Mutating a minibinder against UPF0336 protein C1706_04730

The target is UPF0336 protein C1706_04730 from Actinomycetes, or possibly one domain of it: MSLSDAHVGRTYPATRPYLVSREKIAEFARALGDDNPAYAGDRPQAPPTFAAVLAAQAWDALFSDPELDMKLAQTIHGDQRFAWRRPLRAGDEVVARLTIDKVRSRGASAFVTVSVALSTSAGESLVTATSTLLHTWPEVTA

The starting binder is: EDWELLKKEKSKDEIIFEVKFKGKKIIFIVKLLEKEGDIIIKLEIRPESLEELKGVPAEDILDIITSMNINFN

This is the structural model for those sequences.
Amino acid sequence: MSLSDAHVGRTYPATRPYLVSREKIAEFARALGDDNPAYAGDRPQAPPTFAAVLAAQAWDALFSDPELDMKLAQTIHGDQRFAWRRPLRAGDEVVARLTIDKVRSRGASAFVTVSVALSTSAGESLVTATSTLLHTWPEVTA
Amino acid sequence: EDWELLKKEKSKDEIIFEVKFKGKKIIFIVKLLEKEGDIIIKLEIRPESLEELKGVPAEDILDIITSMNINFN
């Protein structure tokens, strides 16, 4: 069996908590070439795309689900959306939970919408990262 | 494999990144929105055709997104 609309609403266990550190924020900001003072100080905020790194960790559950028969290498990333309640900040202990929001099959392919809810270990909602993916199962005939 | 920034055009609420990766041109249109109290960043990924993405798995696109400096100031 492979991914279908029957899997809509499936939510996977949260990732292990990730502690957002000042040092990692500074490292990330330097790699971006962005010296915005918001990324420095006692409790800096993380650059926006830092959330993408944490959200991607939740994708492992999707590609490890044997009922879906999905492989990351056969997946094209479509549109990406981030919706913040607040920025991530140094000291946040973040967990990520992936939900399958929508599946639309098209031949040997499916458009899949997944959302990853990023929250603190204490349950405070931080950001939702929503991705549209196009997965293609390989042709079985030449 | 590294991506190359060909062009970046920035306005108040939109940034367009023109990227070259594995010989393919990919346009990322990044929009800043506010809706119901939330700050929203949307990335639209525009290859010239779907055929151009066959050799670019999602992991590579995600690496490009995480490497973008998305700053609307």

Nothing here is measured; every structure and outcome is a computed prediction.

1. What do the binder mutations p.Ile40Lys + p.Leu53Tyr + p.Asn71Ser do to the starting design? Predicted affinity falls sharply. In the binder's fourth strand, Lys40 keeps isoleucine's contact with target Ala83 but loses target Arg81, perhaps through charge repulsion. In the loops, Tyr53 trades contact with target Ile76 for a hydrogen bond to the backbone of target His77, and Ser71 gives up a hydrogen bond to target Asp34. Binder Asp38 and Ile45 also lose contacts, so the damage may have several sources.

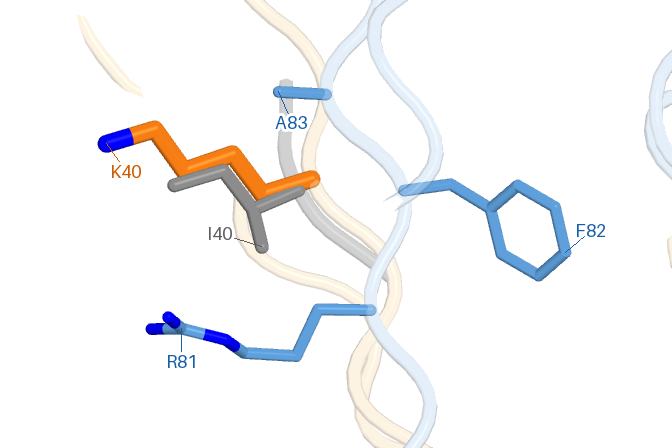
Position 40 in p.Ile40Lys, with the old side chain gray, the new one orange, and target Arg81, Phe82 and Ala83 blue. These views use one predicted model apiece and draw its polar contacts as dashes; the discussion ignores those that don't recur across predictions.

2. How does the starting design respond to p.Ile40Ala + p.Met68Ile + p.Ile70Ala? The modelled interface deteriorates severely, and the binder cannot be placed reliably. Originally, binder Ile40 lies against target Arg81 and Ala83, binder Ile70 meets target Thr49, and binder Met68 only grazes the surface. Trimming both isoleucines plausibly removes useful nonpolar contact.

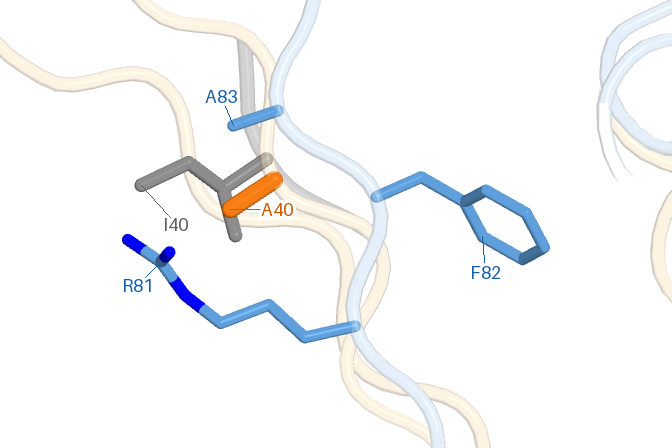
The p.Ile40Ala variant laid onto the earlier pose, with target Arg81, Phe82 and Ala83.

3. What comes of p.Leu43Ile alone? The design is predicted to bind more tightly than the start and becomes the best design so far. This strand residue keeps its backbone hydrogen bond and packing with target Gln80 but loses target Phe82, while binder Ala58 loses target Trp59. These contacts do not explain the gain.

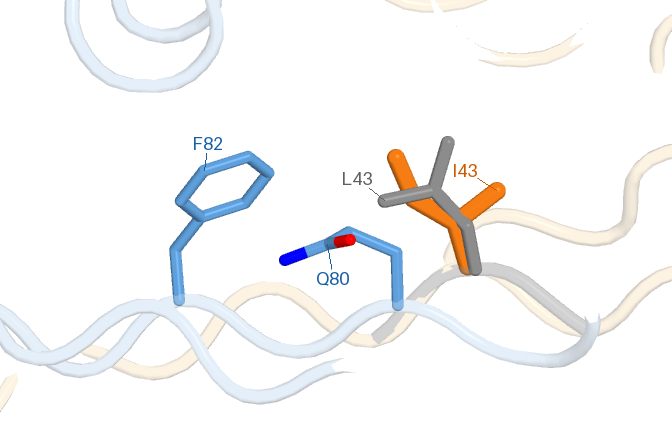
The p.Leu43Ile site beside target Gln80 and Phe82.

4. With Ile43 in the binder, what follows from p.Glu48Lys + p.Pro57Asn + p.Thr66Ala? Predicted affinity rises, and all three mutations are carried forward. At loop position 48, glutamate has no stable partner, whereas lysine forms a salt bridge with target Asp79. Binder Asn57 rests against target Leu72, where proline only brushes target Thr75. In the helix, binder Ala66 keeps the backbone hydrogen bond to target Thr49 but loses target Ala52 and Val53. The new charge pair may help, though its share is not isolated.

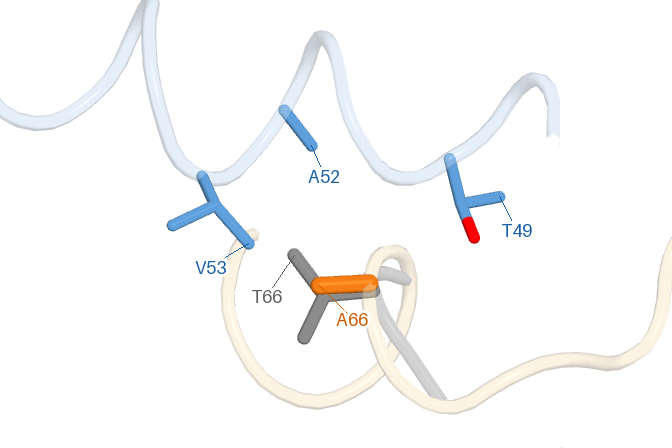
A view of p.Thr66Ala with target Thr49, Ala52 and Val53.

5. How does p.Lys42Met + p.Leu62Phe + p.Met68Val compare with design 4? It is inferior by the score. Strand residue 42 still touches target Arg81, and loop residue 68 stays peripheral. In the helix, Phe62 retains leucine's contacts with target Ala52, Ala56, Trp59 and His77 and adds target Gln80. Binder Asn69 and Asn71 gain hydrogen bonds, but binder Ile65 loses target Phe82. The aromatic ring may crowd a site that leucine already fills.

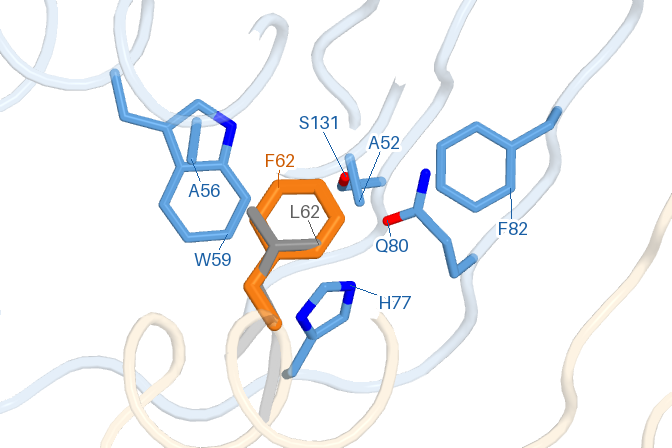
The p.Leu62Phe site among target Ala52, Ala56, Trp59, His77, Gln80 and Phe82.

6. What happens when design 4 takes p.Lys48Thr + p.Asn57Ser + p.Met68Leu? Predicted affinity is about the same, and design 4 stays. The salt bridge to target Asp79 disappears, binder Ser57 only skims target Leu72 and Thr75, and binder Leu68 is as marginal as methionine. Neither the salt bridge nor the packing at position 57 appears essential here.

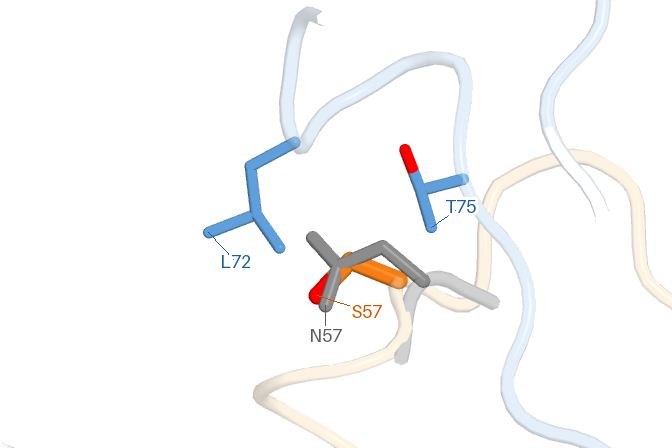
A close-up of p.Asn57Ser near target Leu72 and Thr75.

7. Where does p.Asp38Ile + p.Ile41Leu + p.Ile61Thr lead? The modelled interface improves over design 4, making this the best design so far. Along the binder strand, residue 38 switches from target Trp84 to Ala83. Binder Leu41 keeps its contact with target Trp84 and its backbone hydrogen bond to target Phe82, and now also nestles against that phenylalanine. Helix residue 61 still meets target His77, while binder Lys48 gains a hydrogen bond to the backbone of target Gly78. A closer nonpolar fit at the aromatic pair is one possible reason.

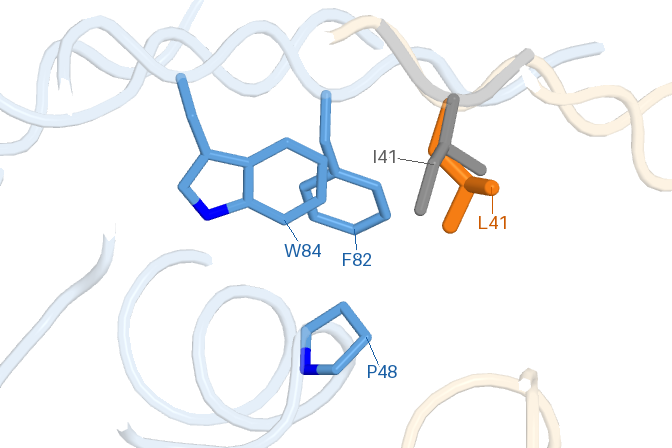
The p.Ile41Leu site with target Pro48, Phe82 and Trp84.

8. What is the effect of p.Glu44Leu + p.Ile45Val + p.Ala58Glu on design 7? The combination is computed to be strongly unfavorable, with no dependable binding arrangement. Beforehand, binder Glu44 hardly engages, but its neighbor Ile45 contacts target His77 and pairs with the backbone of target Gly78. Helix residue Ala58 is tucked among target Trp59, Thr75, Ile76 and His77. Burying a charge there is a likely cost, and shortening residue 45 may add to it.

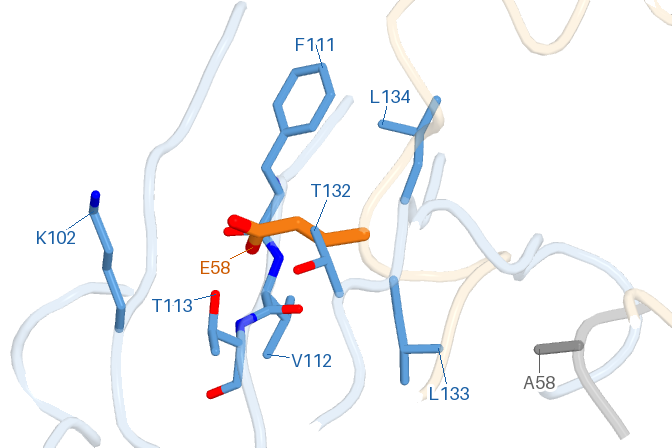
The p.Ala58Glu variant laid onto the earlier pose, with target residues including Lys102, Phe111, Thr113 and Leu134.

9. How does design 7 fare with p.Ile43Leu + p.Glu44Lys + p.Asn57Val? It is predicted to bind far more weakly. Binder Leu43 adds packing against target Gln80 and Phe82, binder Val57 reaches target Ala73 as well as Leu72, and binder residue 44 remains marginal. However, binder Lys48 loses target Gly78 and Asp79, and binder Arg46 takes over the salt bridge. The charge reversal may disturb this region, but design 6 tolerates losing that bridge, so the explanation is incomplete.

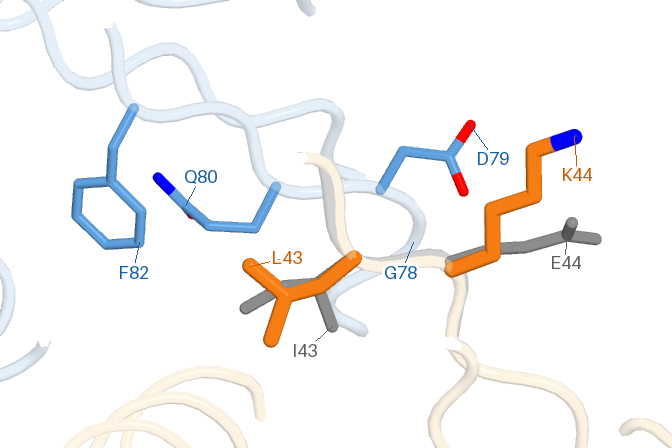
The p.Ile43Leu + p.Glu44Lys sites with target Gly78, Asp79, Gln80 and Phe82.

10. What does p.Met68Phe do by itself? Predicted affinity holds roughly level, and design 7 is retained. Like methionine, the ring only grazes target Leu32 and Thr49, so extra nonpolar bulk in this loop seems to find little use.

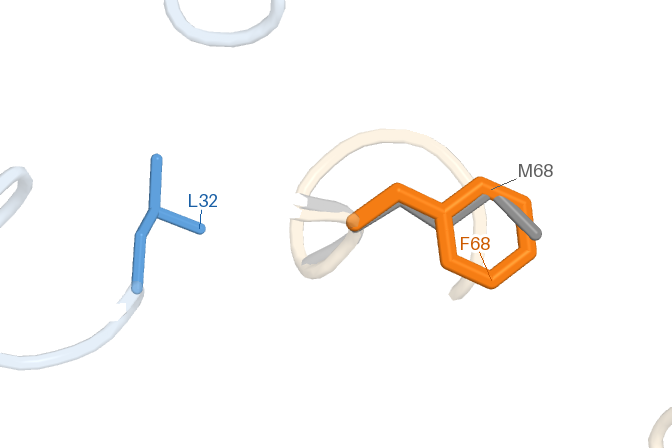
A view of p.Met68Phe near target Leu32.

11. What results from p.Leu41Arg + p.Asn57Gly + p.Ala58Leu? By the score it is comparable to design 7, which stays, although the binder shifts. Its residue 41 leaves the aromatic packing and changes backbone partner from target Phe82 to Trp84, while binder Ile43 now pairs with target Phe82. Binder Gly57 loses target Leu72, but binder Leu58 reaches target Leu72 and Phe63 while giving up target Ile76. The strand apparently slides along its partner, and new nonpolar contacts may offset the losses.

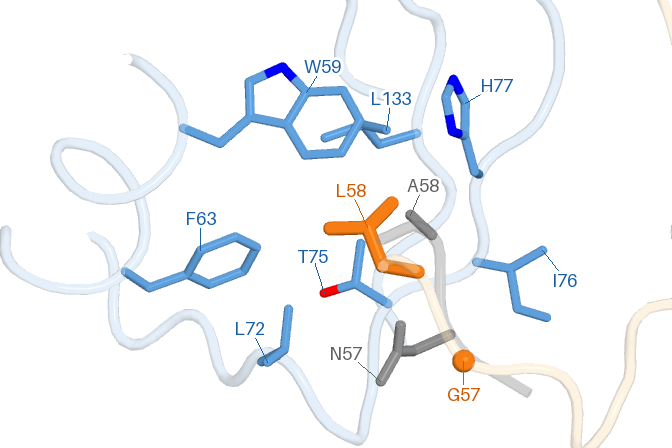
The p.Ala58Leu + p.Asn57Gly sites with target Trp59, Phe63, Leu72, Thr75, Ile76 and His77.

12. How does p.Val56Ala + p.Leu62Glu + p.Asn73Gly affect design 7? Predicted affinity falls steeply, and the binder's placement becomes uncertain. Its loop residues 56 and 73 have little or no contact to lose, whereas its Leu62 sits against target Ala52, Ala56, Trp59 and His77. A carboxylate facing that largely nonpolar patch is the likeliest cause, though it is not tested alone.

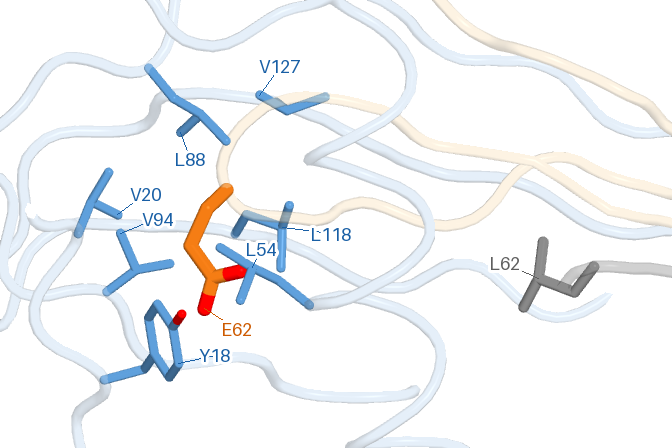
The p.Leu62Glu variant laid onto the earlier pose, with target residues including Tyr18, Val20, Leu54 and Leu88.

13. What about p.Ile38Val + p.Ser67Trp + p.Ile70Leu? The modelled interface deteriorates relative to design 7. Binder Val38 preserves contact with target Ala83, and helix residue Trp67, like serine, scarcely reaches target Leu32. Loop residue 70 loses its hold on target Thr49, and binder Leu50 loses target Thr136. Together with design 2, this suggests that isoleucine's shape matters at position 70.

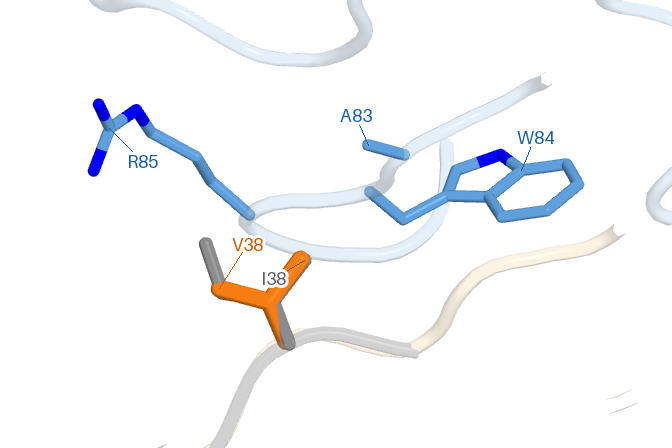
A close-up of p.Ile38Val with target Ala83, Trp84 and Arg85.

14. How does p.Ile39Ala + p.Val56Gln + p.Asn73His turn out? It is predicted to bind more weakly than design 7. Binder Ala39 keeps the backbone hydrogen bond with target Trp84, and both loop positions remain largely unengaged. Binder Ile43 gains packing with target Gln80, while binder Lys48 loses packing with target Gly78. The contacts explain little; alanine's lower preference for strands may contribute.

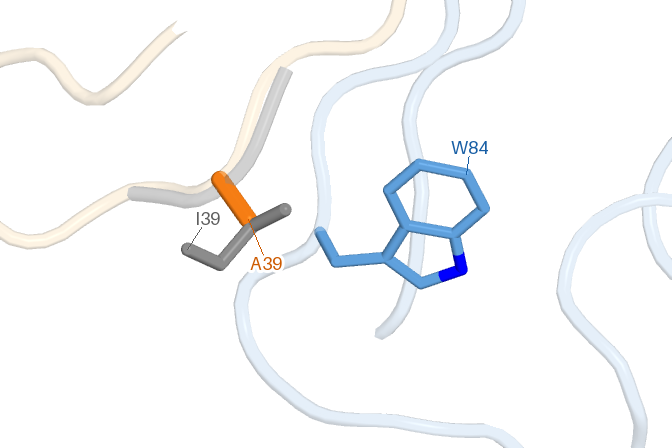
The p.Ile39Ala site beside target Trp84.

15. What happens when p.Ile43Leu is made alone in design 7? The mutation is computed to be about neutral and is not kept. Leucine retains the backbone hydrogen bond with target Gln80 and adds packing there and at target Phe82. Isoleucine's advantage in design 3 thus seems to depend on context, and the fall in design 9 probably involves its other mutations.

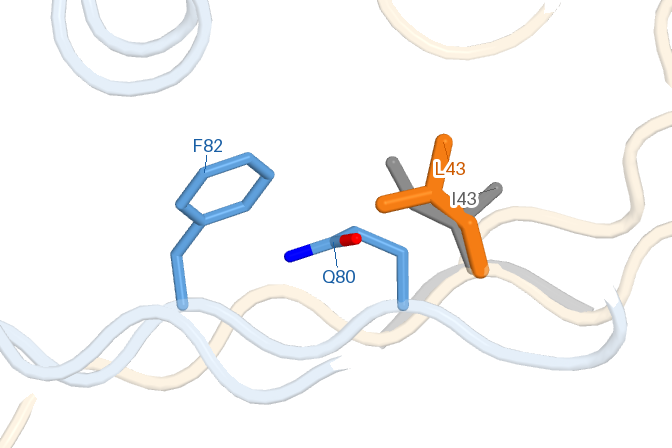
A view of p.Ile43Leu with target Gln80 and Phe82.

16. How does design 7 respond to p.Asn57Asp? Predicted affinity is essentially unchanged, so asparagine stays. Both similarly shaped side chains lean on target Leu72, suggesting that this loop position tolerates a negative charge.

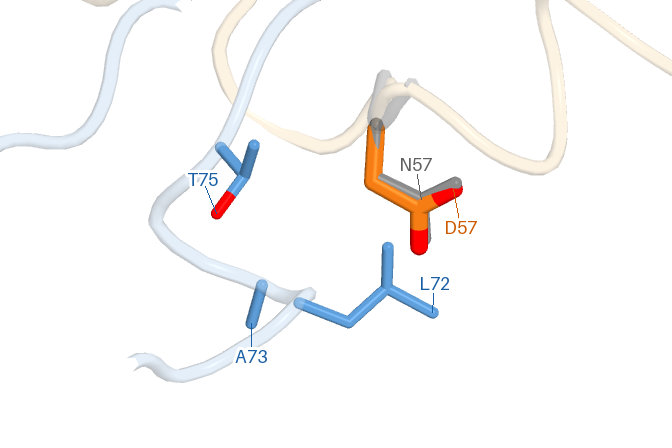
The p.Asn57Asp site with target Leu72, Ala73 and Thr75.

The overall best is design 7, far superior to the start by the score and with a confidently modelled interface. It carries p.Asp38Ile + p.Ile41Leu + p.Leu43Ile + p.Glu48Lys + p.Pro57Asn + p.Ile61Thr + p.Thr66Ala, giving: EDWELLKKEKSKDEIIFEVKFKGKKIIFIVKLLEKEGIIILKIEIRPKSLEELKGVNAEDTLDIIASMNINFN

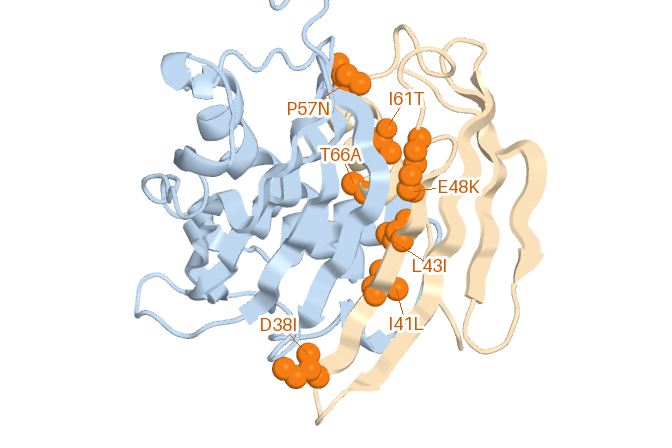
The whole final complex, with the target pale blue, the binder pale orange, and side chains that differ from the start as orange spheres.

What does this target want from a binder? The predictions favor a strand whose residues 39, 41, 43 and 45 pair with the backbones of target Trp84, Phe82, Gln80 and Gly78. Aliphatic side chains suit it: isoleucine at 38, 39, 40 and 45, leucine at 41 against the target's aromatic rings, and isoleucine or, depending on context, leucine at 43. They also favor a helix presenting a nonpolar residue at 58 and leucine at 62 to the patch around target Trp59 and His77. In the binder's loops, the favored arrangement keeps Ile70 on target Thr49, Asn71 bonded to target Asp34 and Leu53 on target Ile76. Binder Lys48 complements target Asp79 but appears dispensable, and binder positions 57 and 68 accept some variety.

The predictions disfavor designs with glutamate at binder position 58 or 62, phenylalanine at 62, lysine at 40 or 44, or alanine replacing the isoleucines at 39, 40 or 70. Each of these warnings is inferred from mutations made in combination.